Designing a nanobody against a yeast RWD domain-containing protein

The target is an RWD domain-containing protein from the Saccharomycetales, the budding yeasts.

Target sequence: MDPLEEQKQEIEVLQSIYPDELELVSPTQFSINVALETVSDTKHTLVLGVEYPPKYPEEAPRLNIKAFSEAPEEEENDSDSDDDTEKFVSLAETIELEKTDLAQLLAKLQEEAELNLGMPSVFALVALLKDEAEILFQQKVDSAQQEYDEKLLAQEREEQKKFHGTKVTKESYAEWRKKFREEMQFELKDKKRYEEMHNGKMTGREIFEKGLAGTEDDLAELADAVAKTEL

Starting nanobody: QVQLVESGGGLVQAGGSLRLSCAASGFIFGILRMGWYRQAPGKQRELVAAIFDSGRIKYADFVKGRFTISRGNAKNTVYLQMNSLSVEDTAVYYCATLVLDLEEITFKRYWGQGTQVTVSS

Predicted complex (target, then binder):
Amino acid sequence: MDPLEEQKQEIEVLQSIYPDELELVSPTQFSINVALETVSDTKHTLVLGVEYPPKYPEEAPRLNIKAFSEAPEEEENDSDSDDDTEKFVSLAETIELEKTDLAQLLAKLQEEAELNLGMPSVFALVALLKDEAEILFQQKVDSAQQEYDEKLLAQEREEQKKFHGTKVTKESYAEWRKKFREEMQFELKDKKRYEEMHNGKMTGREIFEKGLAGTEDDLAELADAVAKTEL
Amino acid sequence: QVQLVESGGGLVQAGGSLRLSCAASGFIFGILRMGWYRQAPGKQRELVAAIFDSGRIKYADFVKGRFTISRGNAKNTVYLQMNSLSVEDTAVYYCATLVLDLEEITFKRYWGQGTQVTVSS
């Protein structure tokens, strides 16, 4: 079959499968938004960019990945009387897919594309991306949980050393551990609030938020850091 | 930015062997794939062999076990051992590399200038 006809047919099929997610740029260039199903309340989306070379599918497609995240929509409700109770911040809310994570995902996709020439492959690549990204996200959550647990145990050991030479009962130690773990949860909530206030400024996205006066100084520092790195 | 330097081509008698090498240099965050393509006069460029960072290897069907691709310890060097050469293997052999562009999260392909392999009967 003529490569151009295969390309047109694949786009038609993909538009049928991804009617809201596919954005066509040209007959040979498009993107597909891939919503990730994660344990996070934050909406994580990957944008798979695809460009057909002239001989696709006899050549691999050129691929790129971008990521963005969006805080969950706030519920409109009239039951504010019970909002005094703060929700615990899950470690999953601290996880973002970084450029190195995206590079790992891209490597898997591009390798599969290079190994499976001769057939239209973008549907399979989208499926692979979603599966691998969700696995990677969960792995990052699990690693963060393990680090948190290890830090908690280490800090408990250091605090337990402070009781050396004083009477320690099972009740007093258990009470201390409970208070310590509650305090660590508050620190996670504070970190999340800080990140939400400065969302997008630390990831290299546009910096036109209400904090522009402060971010002008940050931009100057960032530009200086880049200049030093180039030398 | 990325430069590929090939070596090891030349003239060889049918049934003989050659070893090609290619070294990538420049600013490199990561290499997904290094490989060899060839182009005979009047023909299109075709894959010969590729090795991925993962260790997976692909050979063209015409290789039939005669060629072996391997990667140097530095991972920026690739070798092609070619045994049992025949006149049909006469071509310009090109090194090709897929290199990560971390800024755009994409892989860009780079080509060497090619090395001539000539197999005489």
């Amino acid at each position: 079959m003529d490569p151009l006809e295969e390309q047109k047919q694949e786009i038609e099929v993909l538009q049928s499968i991804y009617p809201d997610e596919l954005e066509l740029v040209s007959p040979t260039q498009f993107s597909i938004n891939v919503a990730l199903e994660t344990v996070s309340d934050t909406k994580h989306t990957l944008v798979l960019g695809v460009e057909y070379p002239p001989k696709y599918p006899e050549e691999a497609p050129r691929l790129n990945i971008k990521a963005f995240s969006e805080a969950p929509e706030e519920e409109e409700n009239d039951s504010d009387s019970d909002d005094d109770t703060e929700k615990f911040v899950s470690l999953a809310e601290t996880i973002e897919l970084e450029k190195t994570d995206l590079a790992q995902l891209l490597a898997k996709l591009q390798e599969e594309a290079e190994l499976n020439l001769g057939m239209p492959s973008v549907f399979a690549l989208v499926a692979l991306l979603k599966d691998e990204a969700e696995i990677l996200f969960q792995q990052k959550v699990d690693s963060a949980q393990q680090e948190y647990d290890e830090k908690l145990l280490a800090q408990e050991r250091e605090e337990q050393k402070k009781f050396h030479g004083t009477k320690v009962t099972k009740e007093s130690y258990a009470e201390w551990r409970k208070k310590f773990r509650e305090e660590m949860q508050f620190e996670l909530k504070d970190k999340k609030r800080y990140e939400e206030m400065h969302n997008g400024k630390m990831t290299g996205r546009e910096i036109f938020e209400k904090g522009l006066a402060g971010t002008e100084d940050d931009l100057a520092e960032l530009a200086d850091a880049v200049a030093k790195t180039e030398l | 930015q990325v430069q590929l330097v090939e070596s090891g081509g030349g003239l060889v008698q049918a049934g003989g062997s050659l070893r090609l090498s290619c070294a990538a240099s420049g600013f490199i965050f990561g290499i997904l794939r290094m490989g060899w393509y060839r182009q005979a006069p009047g023909k299109q460029r075709e894959l010969v062999a590729a090795i991925f960072d993962s260790g997976r290897i692909k050979y063209a069907d015409f290789v039939k076990g005669r060629f072996t691709i391997s990667r140097g310890n530095a991972k920026n060097t690739v070798y092609l051992q070619m045994n049992s050469l025949s006149v049909e293997d006469t071509a310009v052999y090109y090194c090709a590399t897929l290199v990560l562009d971390l800024e755009e999260i994409t892989f860009k392909r780079y080509w060497g200038q090619g090395t001539q392999v000539t197999v005489s009967s």

The target's site runs along a helix from Lys99 to Leu115 and takes in a neighbouring strand, Leu63 to Ile65. Both chains are numbered sequentially, with no antibody numbering scheme. Every structure and outcome here is computed by a prediction model, and no binding has been measured. Each step makes substitutions in the parent sequence, the best nanobody so far.

Step 1. What does T106W do in CDR3, where the threonine hydrogen-bonds to the backbone of target Leu63 and rests against Asn64?

Result: It is predicted to be severely damaging, and the model cannot place the nanobody reliably. Tryptophan lacks the hydroxyl and is probably too bulky to lie beside the strand.

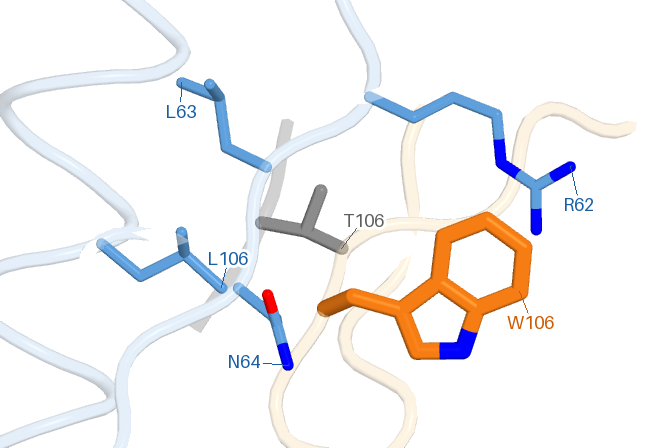
T106W beside target Arg62, Leu63, Asn64 and Leu106, with the old side chain gray, the new one orange and target residues blue. Here and below, any dashes link polar atoms that lie close in one sampled model; some don't hold up in repeat predictions, and the text doesn't count them.

Step 2. Ser54 in CDR2 hydrogen-bonds to target Glu111, and Leu98 in CDR3 lies against target Glu114. How does S54R/L98E fare?

Result: By the model, this variant is far less likely to bind, and its position is uncertain. Target Glu114 may repel the new glutamate, or arginine may not fit the serine's space.

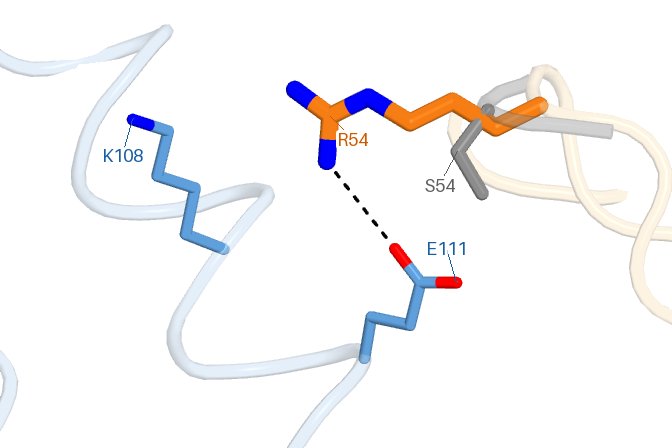
S54R with target Lys108 and Glu111.

Step 3. What follows from F29S/L100P, given that Phe29 in CDR1 has no lasting contact with the target and Leu100 in CDR3 covers target Ala103?

Result: A large reduction in affinity is expected, with no dependable model of the complex. Proline could distort CDR3 and uncover the alanine, though losing the phenylalanine might also unsettle CDR1.

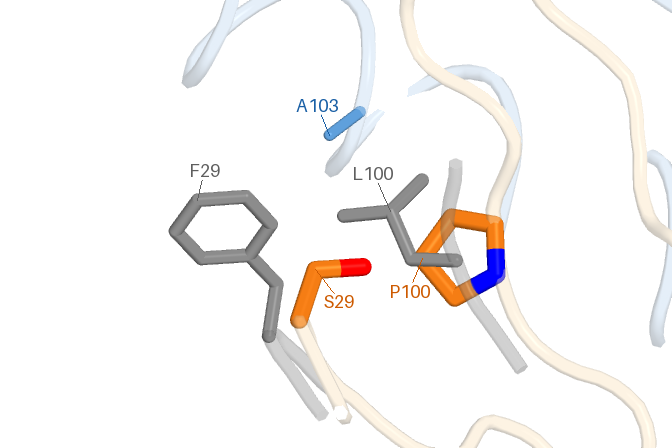
F29S/L100P overlaid on the parent's pose, with target Ala103.

Step 4. L100D/E104H replaces the same leucine over target Ala103, along with a CDR3 glutamate that only grazes target Asn64 and Ile65. What is the effect?

Result: The pair is predicted to be very damaging, and no convincing bound arrangement emerges. Burying aspartate against a nonpolar patch is a plausible cost, but the histidine may contribute.

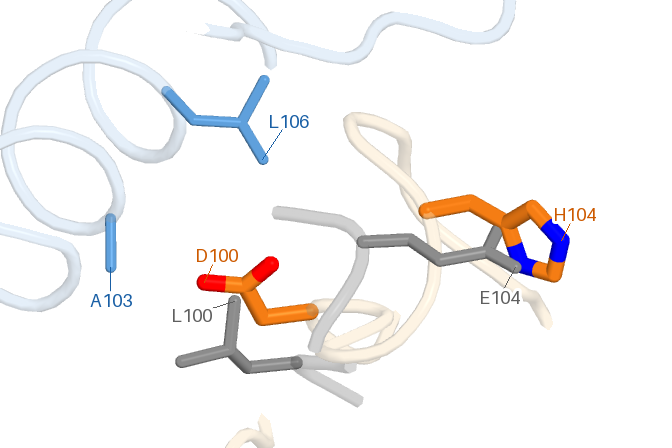
L100D/E104H overlaid on the parent's pose, with target Ala103 and Leu106.

Step 5. Ile105 in CDR3 forms a backbone-to-backbone hydrogen bond with target Ile65 and nestles among Ile65, Lys99, Leu102 and Leu106. How does this pocket take I105Y?

Result: Binding becomes much less likely in the model, which finds no trustworthy placement. The largely nonpolar pocket between strand and helix seems too small for tyrosine.

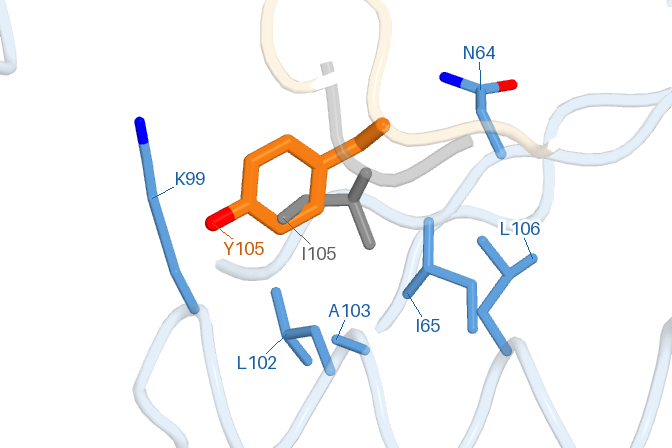
I105Y overlaid on the parent's pose, among target Ile65, Lys99, Leu102 and Leu106.

Step 6. What happens with S54I alone, which replaces the serine that hydrogen-bonds to target Glu111?

Result: Affinity is expected to fall sharply, and the binding geometry is unresolved. Isoleucine's side chain cannot donate that bond and would probably crowd the carboxylate.

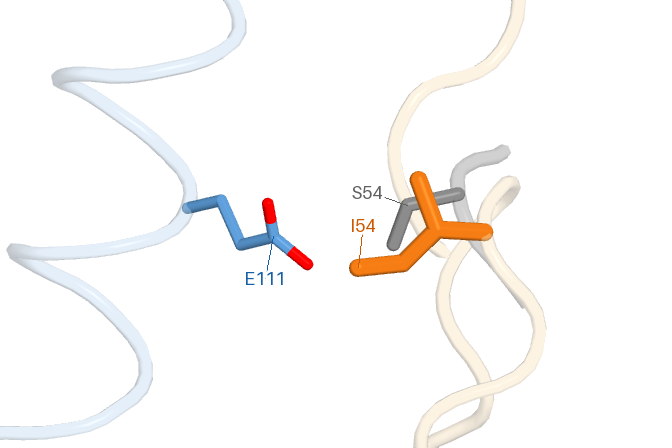
S54I next to target Glu111.

Step 7. V99T/T106Q changes a CDR3 valine with no persistent target contact, and the threonine that meets target Leu63 and Asn64. Does it help or hurt?

Result: It is predicted to be damaging. Binder Thr99 still has no regular partner, while Gln106 only brushes target Arg62, Leu63 and Leu106. The lost hydrogen bond to the strand is a likely cause, although the substitutions are not separated.

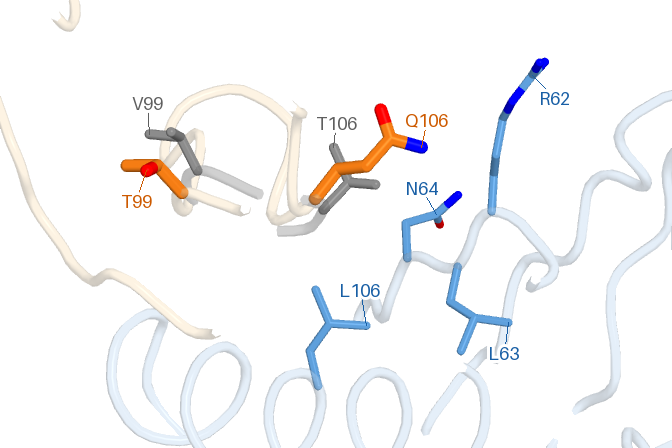
V99T/T106Q with target Arg62, Leu63, Asn64 and Leu106.

Step 8. Neither Phe29 nor Asp101 of the nanobody touches the target consistently. What should F29P/D101N do?

Result: The model rates it far less likely to bind and cannot settle on a complex. Contacts do not explain this; a change in loop shape is one possibility.

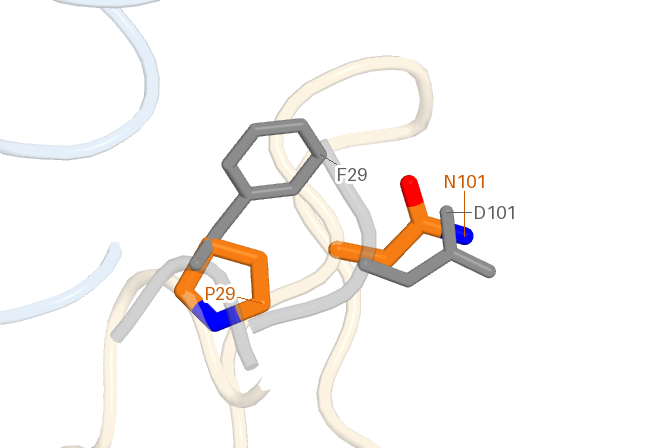
F29P/D101N overlaid on the parent's pose, with no target residue near enough to draw.

Step 9. Lys58 in CDR2 leans on target Leu115 and hydrogen-bonds to its backbone. What comes of K58N?

Result: The substitution is predicted to be advantageous and enters the parent sequence. Asparagine stays against target Leu115 but loses the hydrogen bond, so the contacts leave the gain unexplained.

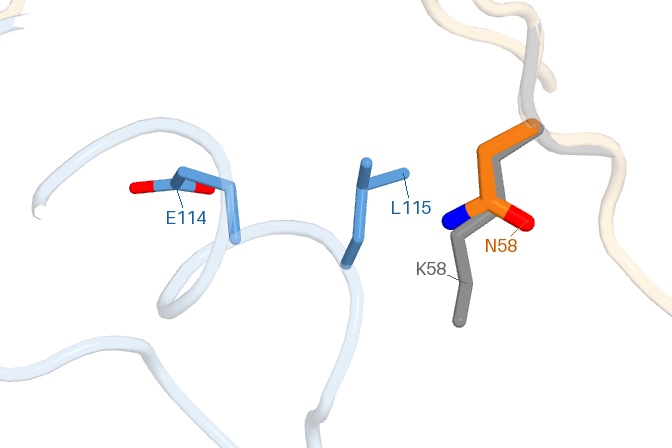
K58N with target Glu114 and Leu115, the earlier nanobody overlaid on the variant's pose.

Step 10. Arg56 in CDR2 forms salt bridges with target Glu111 and Glu112 and touches Leu115. Binder Ile105 bonds to the backbone of target Ile65 and sits against Lys99, Leu102 and Leu106. How does R56K/I105V compare?

Result: It is expected to enhance affinity, and both substitutions are carried forward. The nanobody shifts, and Lys56 only skims target Glu111 and Leu115. Val105 keeps the isoleucine's contacts and also packs against target Ile65, while binder Glu103 gains a backbone hydrogen bond to target Lys99. The smaller valine may seat CDR3 better, but neither change can be credited alone.

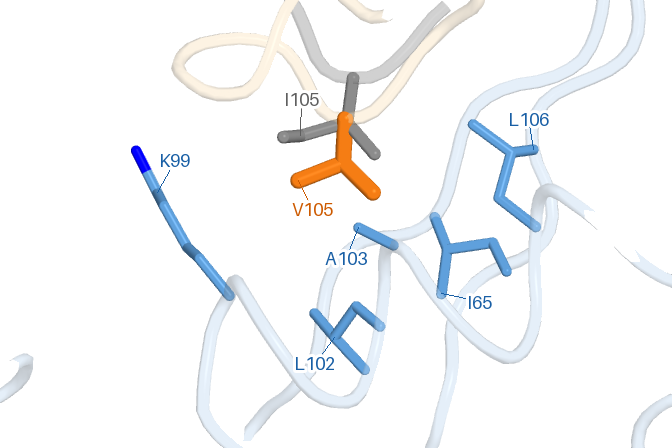
I105V among target Ile65, Lys99, Leu102, Ala103 and Leu106.

Step 11. Arg33 in CDR1 lies against target Glu114 and forms a salt bridge with it, while binder Asn58 now lacks a stable contact. What does R33M/N58K bring?

Result: By the model, this variant is more likely to bind, and it becomes the parent sequence. The nanobody moves again, leaving Met33 just within reach of target Glu114. The restored Lys58 hydrogen-bonds to that glutamate's backbone and rests on target Leu115. Lysine may suit the new orientation better than the original one, or removing the arginine may ease crowding.

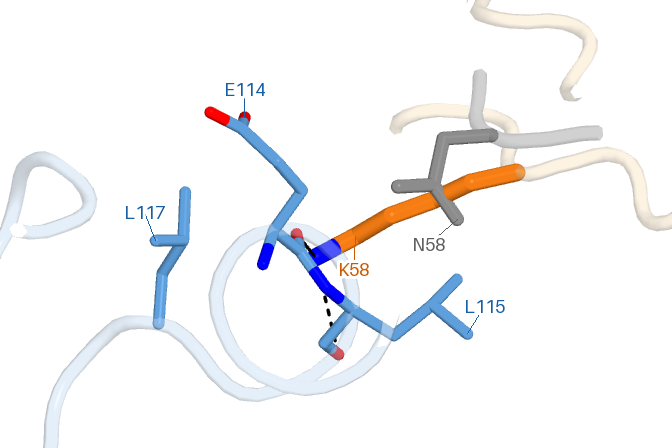
N58K with target Glu114, Leu115 and Leu117.

Step 12. With binder Lys56 only lightly touching target Glu111 and Leu115, what does K56T do?

Result: It is predicted to be tolerated, with little change, and the parent sequence keeps lysine. Threonine hydrogen-bonds to target Glu111 and packs against Leu115, but the new bond may merely replace one with water.

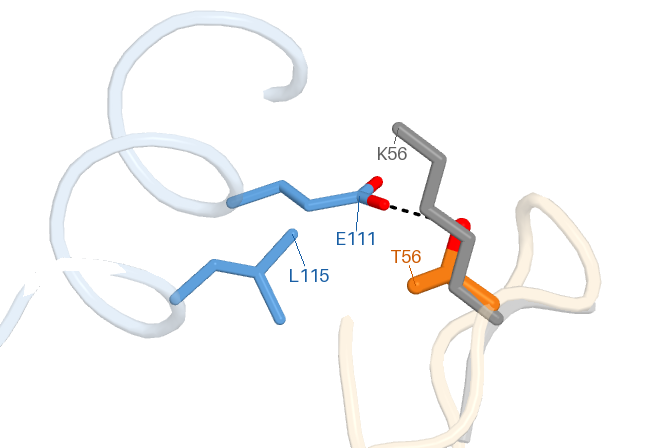
K56T with target Glu111 and Leu115.

Step 13. Binder Val105 fills the pocket and bonds to the backbone of target Ile65, while its neighbour Thr106 holds target Leu63 and Asn64. How does V105I/T106Q turn out?

Result: Reduced affinity is expected, so neither is kept. Ile105 touches target Lys99, Leu102 and Leu106 but loses Ile65, and Gln106 hydrogen-bonds to target Arg62 instead of Leu63. Target Lys99 also loses its packing with binder Leu102 and its backbone bond with binder Glu103. CDR3 appears to loosen. Isoleucine has bonded to the strand in earlier designs, so suspicion falls on the glutamine, without proof.

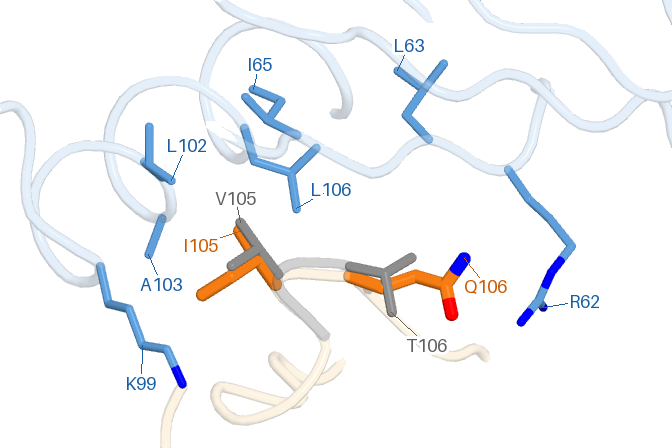
V105I/T106Q with target Arg62, Leu63, Ile65, Lys99, Leu102 and Leu106.

Step 14. What about K56R/D101N, which replaces the lysine skimming target Glu111 and Leu115 and an aspartate with no regular target partner?

Result: The model finds binding about as likely as before, and the parent sequence stands. Arg56 regains its salt bridges to target Glu111 and Glu112 and its packing on Leu115, but binder Lys58 loses its bond to target Glu114, perhaps offsetting them. Asn101 makes no lasting contact. Its acceptance here hints that proline is the trouble in step 8, though the parents differ.

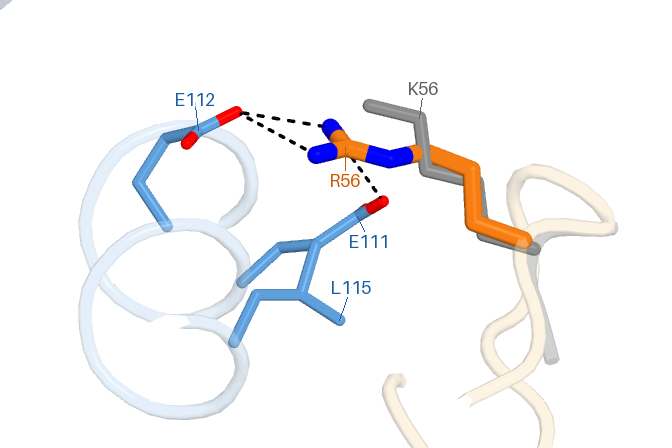
K56R with target Glu111, Glu112 and Leu115.

Step 15. Phe52 in CDR2 lies across target Glu111, Glu114 and Leu115. How does this acidic stretch respond to F52K?

Result: The substitution is predicted to be highly damaging. Lysine contacts target Glu111 and forms a salt bridge with it, but the nanobody shifts, and its Ser54 and Lys58 lose their hydrogen bonds. The flat ring probably covers the carbon-rich parts of the target side chains and positions CDR2 in a way a charge pair cannot.

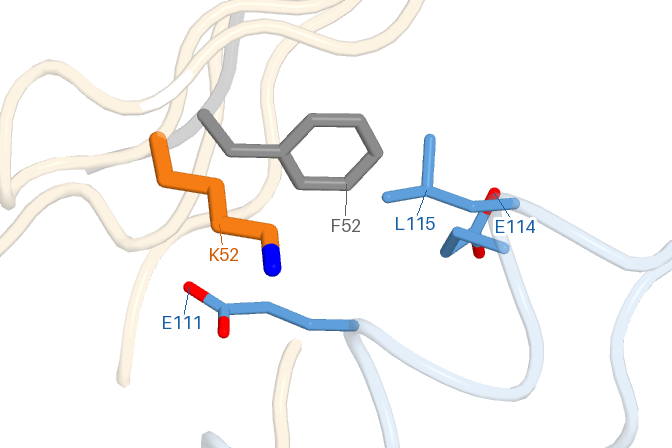
F52K with target Glu111, Glu114 and Leu115.

The best design is the one from step 11. It differs from the start by R33M/R56K/I105V and is, by the model, far more likely to bind, with a confidently predicted interface.

Final nanobody: QVQLVESGGGLVQAGGSLRLSCAASGFIFGILMMGWYRQAPGKQRELVAAIFDSGKIKYADFVKGRFTISRGNAKNTVYLQMNSLSVEDTAVYYCATLVLDLEEVTFKRYWGQGTQVTVSS

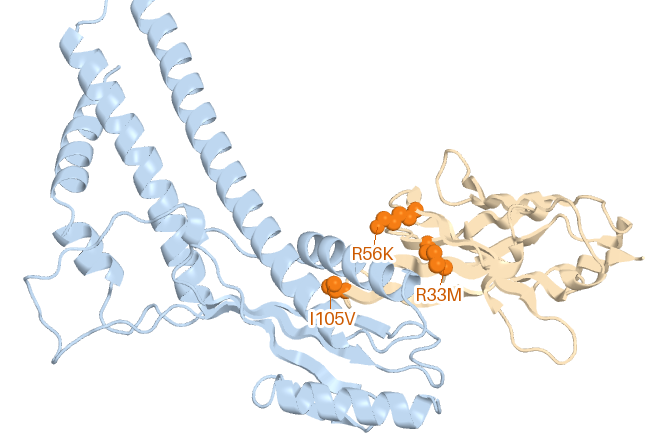
The final complex, with the target pale blue, the nanobody pale orange and the R33M/R56K/I105V side chains as orange spheres.

The predictions favor a CDR3 that fits closely along the target's strand. That means a compact nonpolar side chain at binder position 105, with its backbone bonded to target Ile65, and threonine at 106 to bond with target Leu63. Along the helix, they favor a nonpolar surface made of binder Leu32, Phe52, Leu98, Leu100, Leu102 and Phe107. Polar contacts complete it: the small Ser54 with target Glu111, Lys58 and Arg109 with target Glu114, and Glu103 with target Lys99.

Extra salt bridges bring no clear predicted benefit. Binder position 56 accepts lysine, arginine or threonine, and the best design does without Arg33. The predictions argue against large aromatics at binder positions 105 and 106, isoleucine at 54, and trading the ring at 52 for a charge. On the weaker evidence of paired substitutions, they also discourage glutamine at 106, arginine at 54, acids at 98 or 100, and proline at 29 or 100.